The binder covers a mostly helical surface of the cell division protein ZapA from Euryarchaeota, where methionines and aromatic rings lie among charged side chains, with loop residues from both ends of the chain at the edge. The sequence may represent just one domain of the protein.

Target: MILTEFEKMVYDGLMKCENLEDCKTIVKESINMLNEFKDDENSKPYYLMTLSNLSTMLQMMSHSLSVEQFKEELNKVVEF

The binder is an antibody Fv with a heavy chain (HC) and a light chain (LC), each numbered sequentially as shown.

Starting design: VH: QITLKESGPTLVKPTQTLTLTCTVSGFSLTKYAVHWIRQPPGKALEWLGVIYPFGNENYNAAFMSRLTITKDNSKNQVVLTMNNMDPVDTATYYCARSEPFHMVFGYWGQGTLVTVSS VL: DIQMTQSPSSLSASVGDRVTITCKASQDISTLVAWYQQKPGKAPKLLIYDASILQTGVPDRFSGSGYGTDFTFTISSLQPEDIATYFCQQGYSEPLTFGQGTKLEIK

Predicted starting complex, target first:
């Protein structure tokens, strides 16, 4: 997936996590921040797609045995 | 009203460290990323790096060894530190706010010319 | 790094003329290009983003198009206040990079 600036911020934060709970916290806080932009005209076309991508990251974490496995799986789908 | 303003020295000697402060108003550093971009006289703009709302940074690899970007959310300040300045680093330095979800710059400071000379 | 090559480097046109500036990326960047106007001694002003989307408050005589590597910026009817240098910028990957600029003058 090609990342927007918002998602690059989230990705960078996730790569610094030491456990899955910290990663979940970062993504949930990112969803809260994303909701502050849902009515912004310039951000509105990207809101649902970005929310879907963040939800996918939560789903990947739920299927991962470790933060290392999660990071490895995420890096297989992310493009820079 | 959204504003950014660069402040700091306008003359720096070779090998010295440059410190520039971007003071922002009208938006929160907890919601928007701020970038540093410079323009050597008569040349193209050069992206230096970014500090994101969460406080994580990213740098242009060409400057990464001597560049640090930090911020203080409560002071509305973003700080650029660039070590080992050289005359080729003479440029107008801008801070700019990116638009949400885009790597584009909707709001810029006025810029500050930094001259690196003996 | 992605190089952005603008053409032409300078351009002279009359008020009312259609002006076209092009930008070529060294690799496919989808639609992730922006266009800026810069007047002497001033910061750049964002005009167009995502190849074709007009920034709020920008006159509709400005437009952009393109996909992949080839991008076009157009002023449909040149006005005296449009004298400036124009830059493209890619937003696809770090480091963010800018074209060298096109200096636009009135005949």
């Amino acid at each position: 997936m090609i990342l927007t600036e918002f998602e690059k911020m989230v990705y960078d934060g996730l790569m610094k996590c030491e456990n899955l709970e910290d990663c979940k916290t970062i993504v949930k806080e990112s969803i809260n921040m994303l909701n502050e932009f849902k009515d912004d005209e310039n951000s509105k076309p990207y809101y649902l797609m970005t929310l879907s991508n963040l939800s996918t990251m939560l789903q990947m974490m739920s299927h991962s045995l470790s933060v290392e496995q999660f990071k490895e799986e995420l890096n297989k789908v992310v493009e820079f | 009203q959204i504003t950014l303003k660069e402040s700091g020295p306008t003359l720096v000697k070779p090998t010295q460290t440059l410190t520039l402060t971007c003071t922002v108003s009208g938006f929160s550093l907890t919601k928007y990323a701020v970038h540093w971009i410079r323009q050597p006289p008569g040349k193209a703009l050069e992206w230096l790096g970014v500090i994101y709302p969460f406080g994580n940074e990213n740098y242009n690899a060409a400057f990464m060894s001597r560049l640090t970007i930090t911020k203080d959310n409560s002071k509305n300040q973003v700080v650029l530190t660039m070590n080992n300045m050289d005359p080729v680093d003479t440029a107008t330095y801008y801070c700019a706010r990116s638009e949400p979800f885009h790597m584009v710059f909707g709001y810029w400071g006025q810029g500050t010319l930094v001259t690196v000379s003996s | 790094d992605i190089q952005m090559t603008q053409s032409p480097s300078s351009l002279s046109a009359s008020v009312g003329d259609r002006v076209t500036i092009t930008c070529k990326a060294s690799q496919d960047i989808s639609t992730l290009v922006a266009w800026y106007q810069q007047k002497p001694g001033k910061a750049p002003k964002l005009l167009i983003y995502d190849a074709s989307i007009l920034q709020t408050g920008v006159p509709d005589r400005f437009s952009g198009s393109g996909y992949g590597t080839d991008f076009t910026f157009t002023i449909s009817s040149l006005q005296p206040e449009d004298i400036a240098t124009y830059f493209c910028q890619q937003g696809y990957s770090e480091p963010l990079t800018f074209g060298q600029g096109t200096k636009l003058e009135i005949k």

All structures and outcomes here are computed predictions, plausible but not verified by measurement.

## Step 1: HC P53->M

The mutation replaces a rigid CDR-H2 proline with flexible methionine. The starting design has no reliable placement on the target, so the proline's contacts are unknown. In silico, affinity declines relative to the incumbent, which is the starting design. The variant cannot be placed reliably either; proline may help hold the loop in shape.

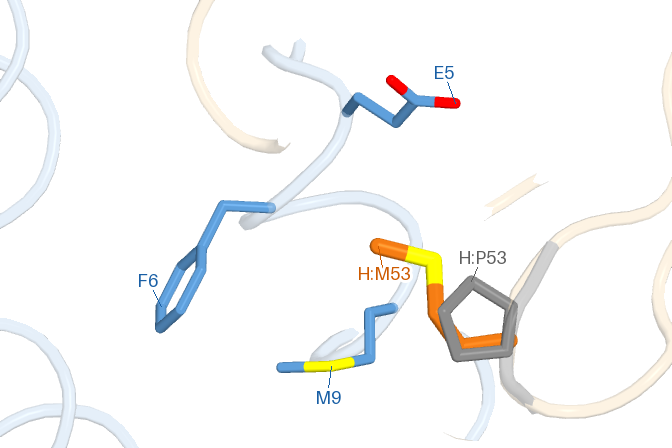
HC P53->M, with the old binder laid onto the new pose, the old side chain gray, the new one orange, and target E5, F6 and M9 blue. Only one of the repeated predictions is pictured each time, with dashes for its possible hydrogen bonds; the text goes by what most predictions agree on, which may be fewer bonds.

## Step 2: HC F101->L

A CDR-H3 phenylalanine, its partners undetermined, becomes a smaller, branched leucine. Scoring suggests poorer binding to the target, and the incumbent stays. The pose remains uncertain, but hydrophobic character alone seems insufficient to replace the ring.

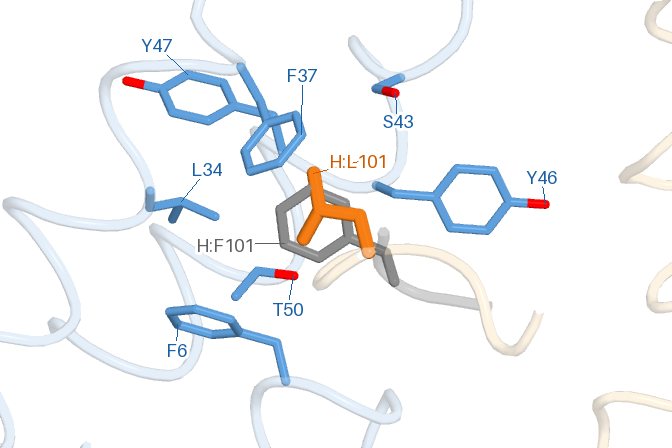
HC F101->L with target F6, L34, F37, S43, Y46, Y47 and T50.

## Step 3: HC F101->V

The same phenylalanine becomes valine, which is shorter still and branches next to the backbone. For this variant, the interface is predicted to bind worse. No contacts can be trusted, though two losses with smaller aliphatic residues suggest that the position needs the reach or flat face of an aromatic ring.

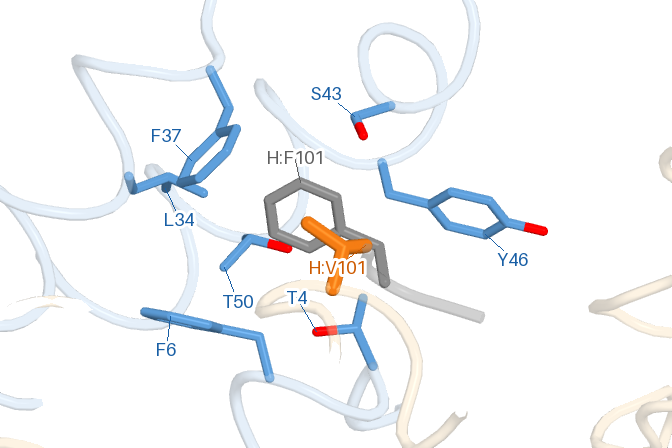
HC F101->V among target residues including F6, L34, F37 and Y46.

## Step 4: HC Y32->W

In CDR-H1, a tyrosine with no established contacts gives way to tryptophan. Predicted binding after the mutation is weaker, so tyrosine stays. The larger ring or the missing hydroxyl could be responsible, but the placement is too doubtful to tell.

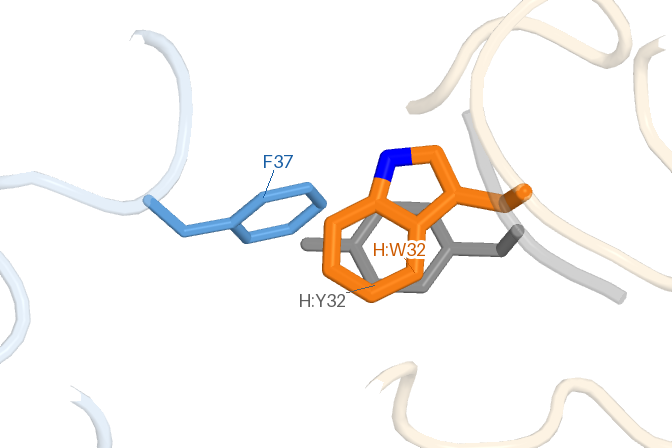
HC Y32->W beside target F37.

## Step 5: HC P53->I

The CDR-H2 proline, whose partners are still unknown, becomes isoleucine. Grafting this onto the incumbent loosens its modelled grip on the target. The pose is again unresolved. Both flexible and branched replacements fall short, which may reflect a need for proline's compactness or its constraint on the backbone.

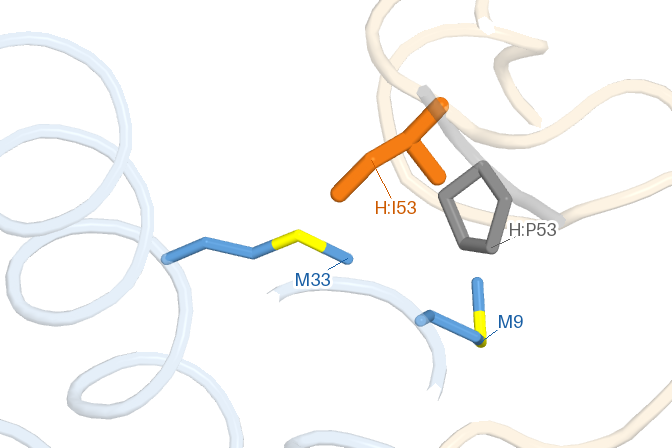
HC P53->I with target M9 and M33.

## Step 6: LC S93->R

A small CDR-L3 serine, with no dependable contacts to compare, becomes a long, positive arginine. The variant shows no real gain or loss in predicted binding, and serine is retained. With no settled pose, it is unclear whether the added charge finds a partner.

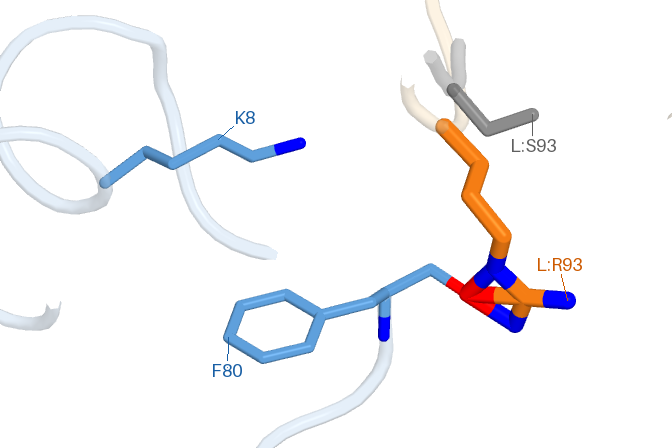
LC S93->R with target K8 and F80.

## Step 7: HC E57->H

Histidine replaces a CDR-H2 glutamate of uncertain surroundings, removing a negative charge. In silico, affinity is about on par with the incumbent, which remains the starting design. The variant's placement is also uncertain, and nothing suggests that this charge matters much.

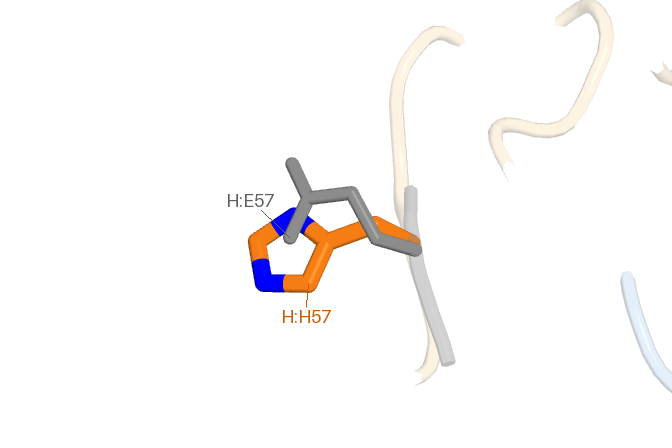
HC E57->H, with no target residue near enough to draw.

## Step 8: HC M103->F

A flexible CDR-H3 methionine, its contacts undefined, becomes phenylalanine. Scoring suggests better binding to the target, and the variant becomes the incumbent.

The complex now has a credible pose, in which HC F103 rests against target T4, E5 and K8. These polar residues also offer carbon atoms to pack against, and a broad, rigid ring probably covers them better than methionine does.

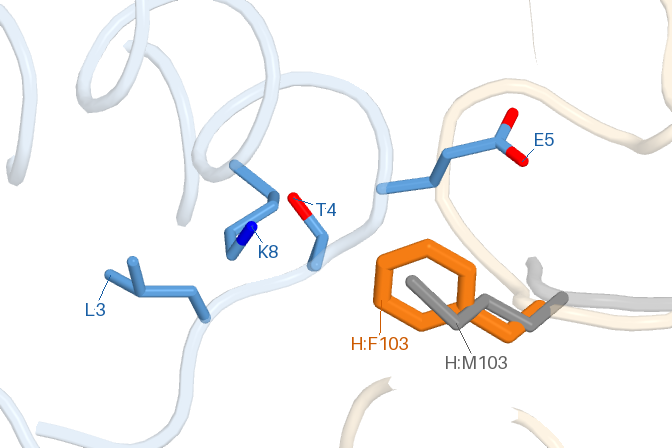
HC M103->F with target L3, T4, E5 and K8.

## Step 9: HC F54->L

In CDR-H2, HC F54 lies against target M9, E29, S30 and M33; the mutation trims it to leucine. The interface is predicted to bind far better, and the new incumbent carries both HC L54 and HC F103.

Leucine keeps only the two methionines. Other packing also disappears: HC P53 with target M33, HC P100 with target F6, and HC F103 with target T4. The contacts alone therefore do not explain the gain. Leucine may fit the methionine patch without pressing a ring against polar target E29 and S30.

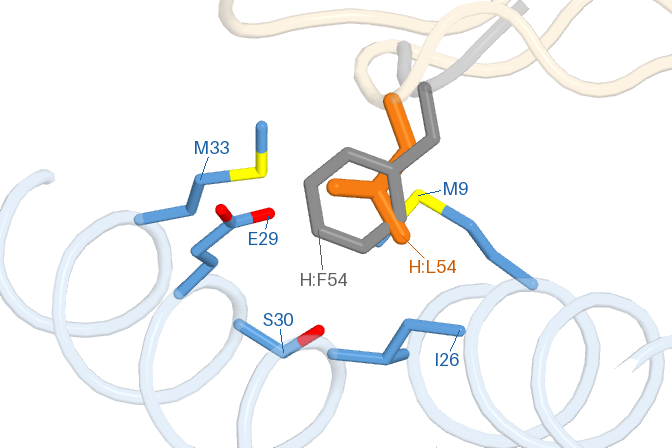
HC F54->L with target M9, I26, E29, S30 and M33.

## Step 10: HC P100->K

Lysine replaces a CDR-H3 proline that touches target F37 and makes a backbone-to-backbone hydrogen bond with target F6. Computed binding after the mutation is much weaker, and proline stays.

Lysine still meets target F37 and forms a salt bridge with target D40, but the backbone bond is gone. HC K31 gains a salt bridge with target E36, and HC P53 regains target M33. These additions apparently cannot pay for a long, charged side chain disturbing the loop's close fit.

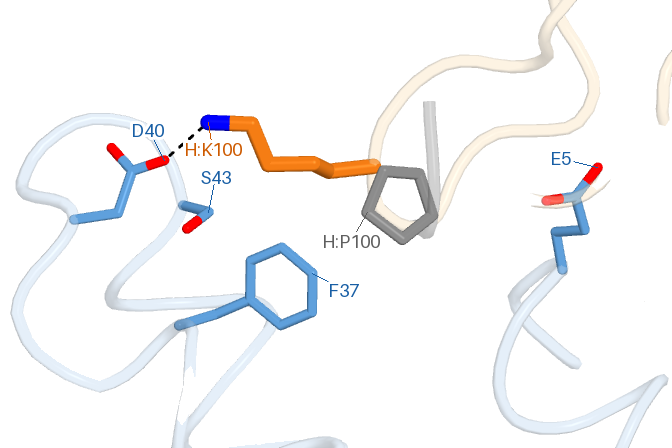
HC P100->K with target E5, F37, D40 and S43.

## Step 11: HC P53->W

HC P53, which sits against target M9 in the incumbent, becomes tryptophan. Grafting this mutation on greatly loosens the predicted grip, and it is not kept. The binder no longer has a reliable pose. As with methionine and isoleucine, added bulk or the loss of proline's constraint probably unsettles CDR-H2.

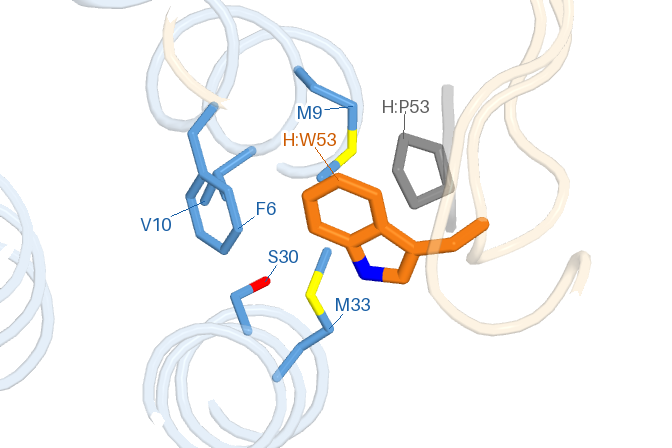
HC P53->W with target F6, M9, V10, S30 and M33.

## Step 12: HC P100->L

Leucine replaces the proline that contacts target F37 and bonds to the backbone of target F6. The variant is predicted to bind worse and is dropped.

Leucine preserves both interactions and adds packing against target F6, while HC P53 picks up target M33. The contacts give no clear reason for the loss. The longer side chain may strain the fit, though less severely than charged lysine.

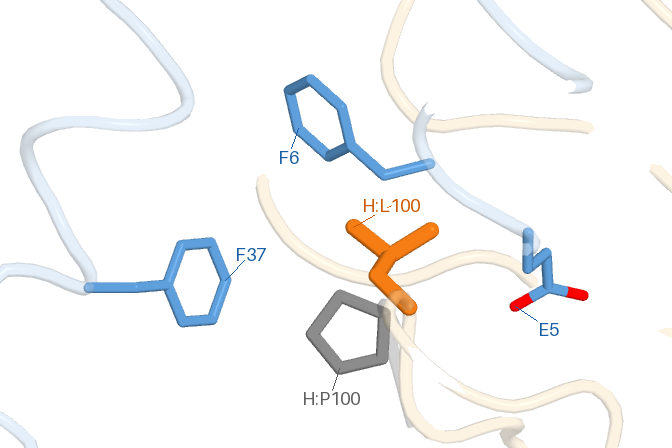
HC P100->L with target E5, F6 and F37.

## Step 13: HC L54->W

HC L54, nestled against target M9 and M33, becomes tryptophan. In silico, affinity declines sharply relative to the incumbent, so leucine stays.

Tryptophan keeps both methionines and reaches target V10, I26 and S30, while HC P53 and HC F103 regain target M33 and T4, respectively. However, HC N56 loses its hydrogen bond to the target M9 backbone, and LC E94 no longer packs against target K8 or sits near the like-charged D12. Since phenylalanine also trails leucine, a large ring here probably shifts how the binder sits.

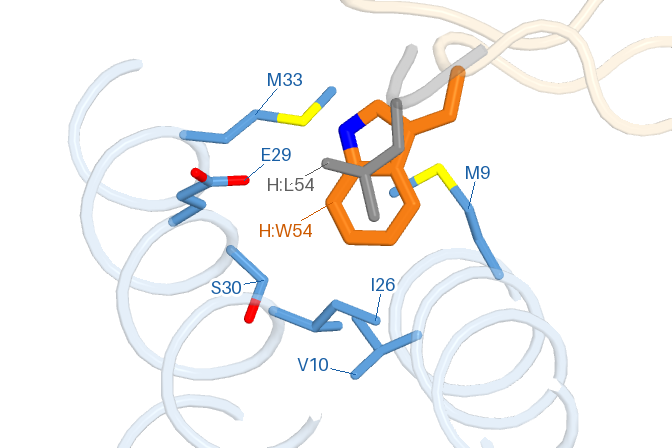
HC L54->W with target M9, V10, I26, E29, S30 and M33.

## Step 14: HC P100->V

Valine takes the place of the proline that engages target F37 and the backbone of target F6. Scoring suggests essentially unchanged binding, and the incumbent keeps proline.

Valine retains both interactions and also leans on target F6. HC K31 pairs with target E36, and HC P53 touches target M33. Valine's own contacts match those of leucine, so its being closer to proline in size may be why it is tolerated.

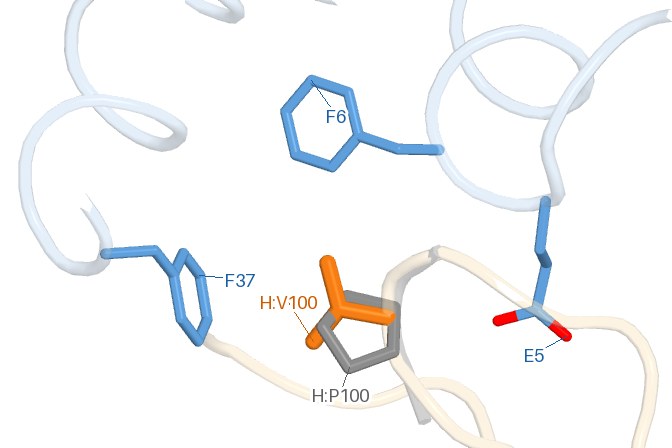
HC P100->V with target E5, F6 and F37.

## Step 15: HC E99->H

In CDR-H3, HC E99 only grazes target E5; the mutation makes it histidine. The modelled interface binds about the same, and glutamate stays.

Histidine is just as marginal a contact. Nearby, HC F101 gains a backbone-to-backbone hydrogen bond with target E5, and HC H102 gains a hydrogen bond to target Y46. These bring no evident benefit, perhaps because they replace bonds to water.

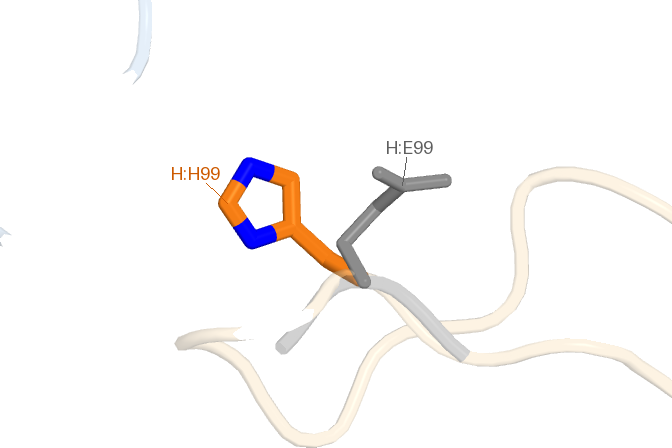
HC E99->H, with no target residue close enough to show.

## Step 16: HC N56->S

HC N56 in CDR-H2 hydrogen-bonds to the backbone of target M9, and the mutation shortens it to serine. Binding afterward is predicted to be far weaker, so asparagine is retained.

Serine merely brushes target M9, D12 and K16, and is probably too short to make the bond. A salt bridge from HC K31 to target E36 and added packing by HC P53 and HC F103 do not compensate.

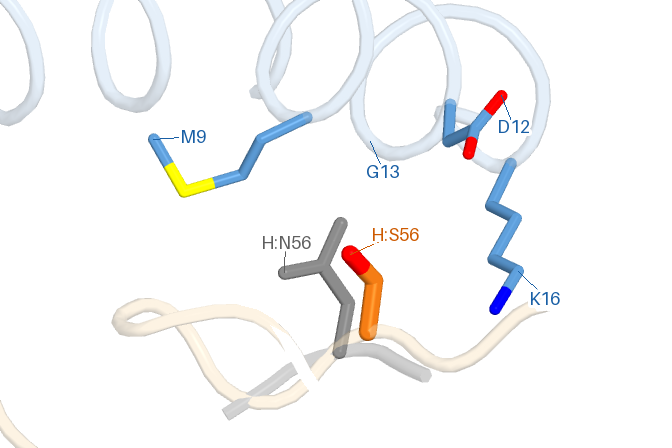
HC N56->S with target M9, D12, G13 and K16.

## Step 17: HC S98->G

HC S98, at the base of CDR-H3, hydrogen-bonds to target E5; glycine removes its side chain. Grafting this onto the incumbent greatly improves its computed grip, and the mutation is carried forward.

Glycine itself hardly contacts target E5. However, HC P100 gains a backbone-to-backbone hydrogen bond with that residue and packing against target F6, and HC F103 recovers target T4. The extra room or backbone freedom likely lets the loop settle against the start of the helix.

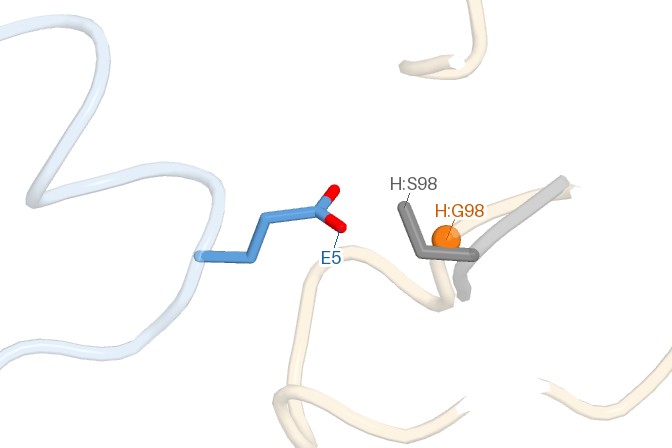
HC S98->G beside target E5.

## Step 18: LC S30->H

LC S30 in CDR-L1, in only glancing contact with target I2, becomes histidine. The prediction is no gain and no loss to speak of, and the incumbent stands. Histidine does pack against target I2, but this contact at the rim may be too exposed to add much.

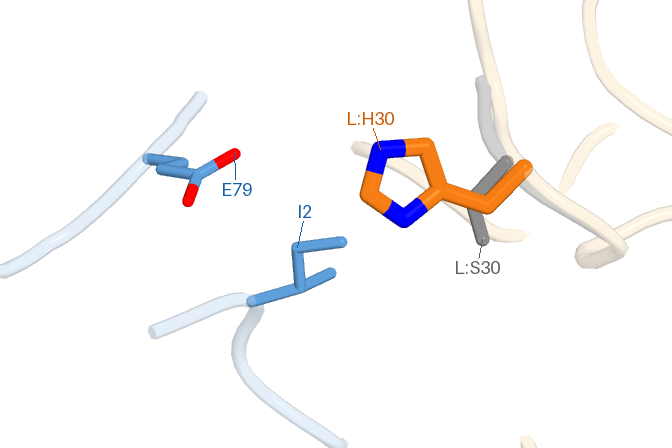
LC S30->H with target I2 and E79.

## Final design and interface

The best design overall is HC F54->L + HC S98->G + HC M103->F. It has a confidently modelled interface and is predicted to bind far better than the start.

Final design: VH: QITLKESGPTLVKPTQTLTLTCTVSGFSLTKYAVHWIRQPPGKALEWLGVIYPLGNENYNAAFMSRLTITKDNSKNQVVLTMNNMDPVDTATYYCARGEPFHFVFGYWGQGTLVTVSS VL: DIQMTQSPSSLSASVGDRVTITCKASQDISTLVAWYQQKPGKAPKLLIYDASILQTGVPDRFSGSGYGTDFTFTISSLQPEDIATYFCQQGYSEPLTFGQGTKLEIK

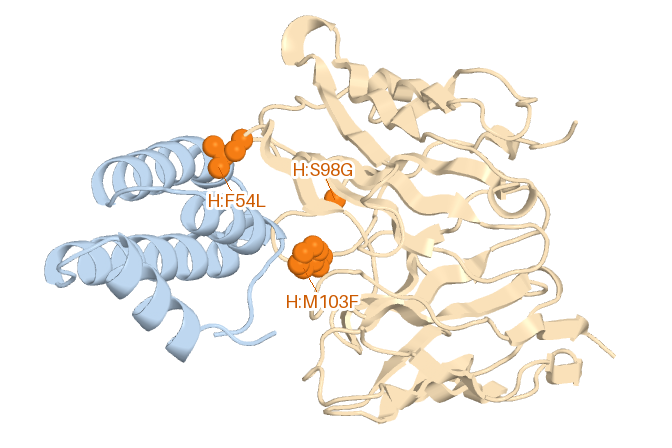
The whole final complex, with the target pale blue, the binder pale orange, and side chains that differ from the start as orange spheres.

The predictions favor a CDR-H3 that brings its backbone close to target E5 and F6, with glycine at HC 98 and a compact, nonpolar proline or valine at HC 100. They also favor two aromatic rings in this loop: HC F101 against target L34, F37, S43, Y46 and Y47, and HC F103 against target T4, E5 and K8.

In CDR-H2, they favor modest hydrophobic side chains, HC P53 and L54, over target M9 and M33, with HC N56 bonding to the backbone of target M9. In CDR-H1, tyrosine is preferred to tryptophan at HC 32, which meets target F37 in the final model.

Other contacts complete the interface but are untested by mutation. These include the hydrogen bond from HC H35 to target E5, HC Y52 against target E5 and M9, LC Y92 against target I2 and F80, and the salt bridge from LC E94 to target K8.

The predictions argue against larger residues at HC 53, aromatic rings at HC 54, long side chains at HC 100, and shortening HC N56 or HC F101. Extra contacts or salt bridges alone are a poor guide on this surface, where the favored designs combine well-sized hydrophobic side chains with hydrogen bonds to the target's backbone.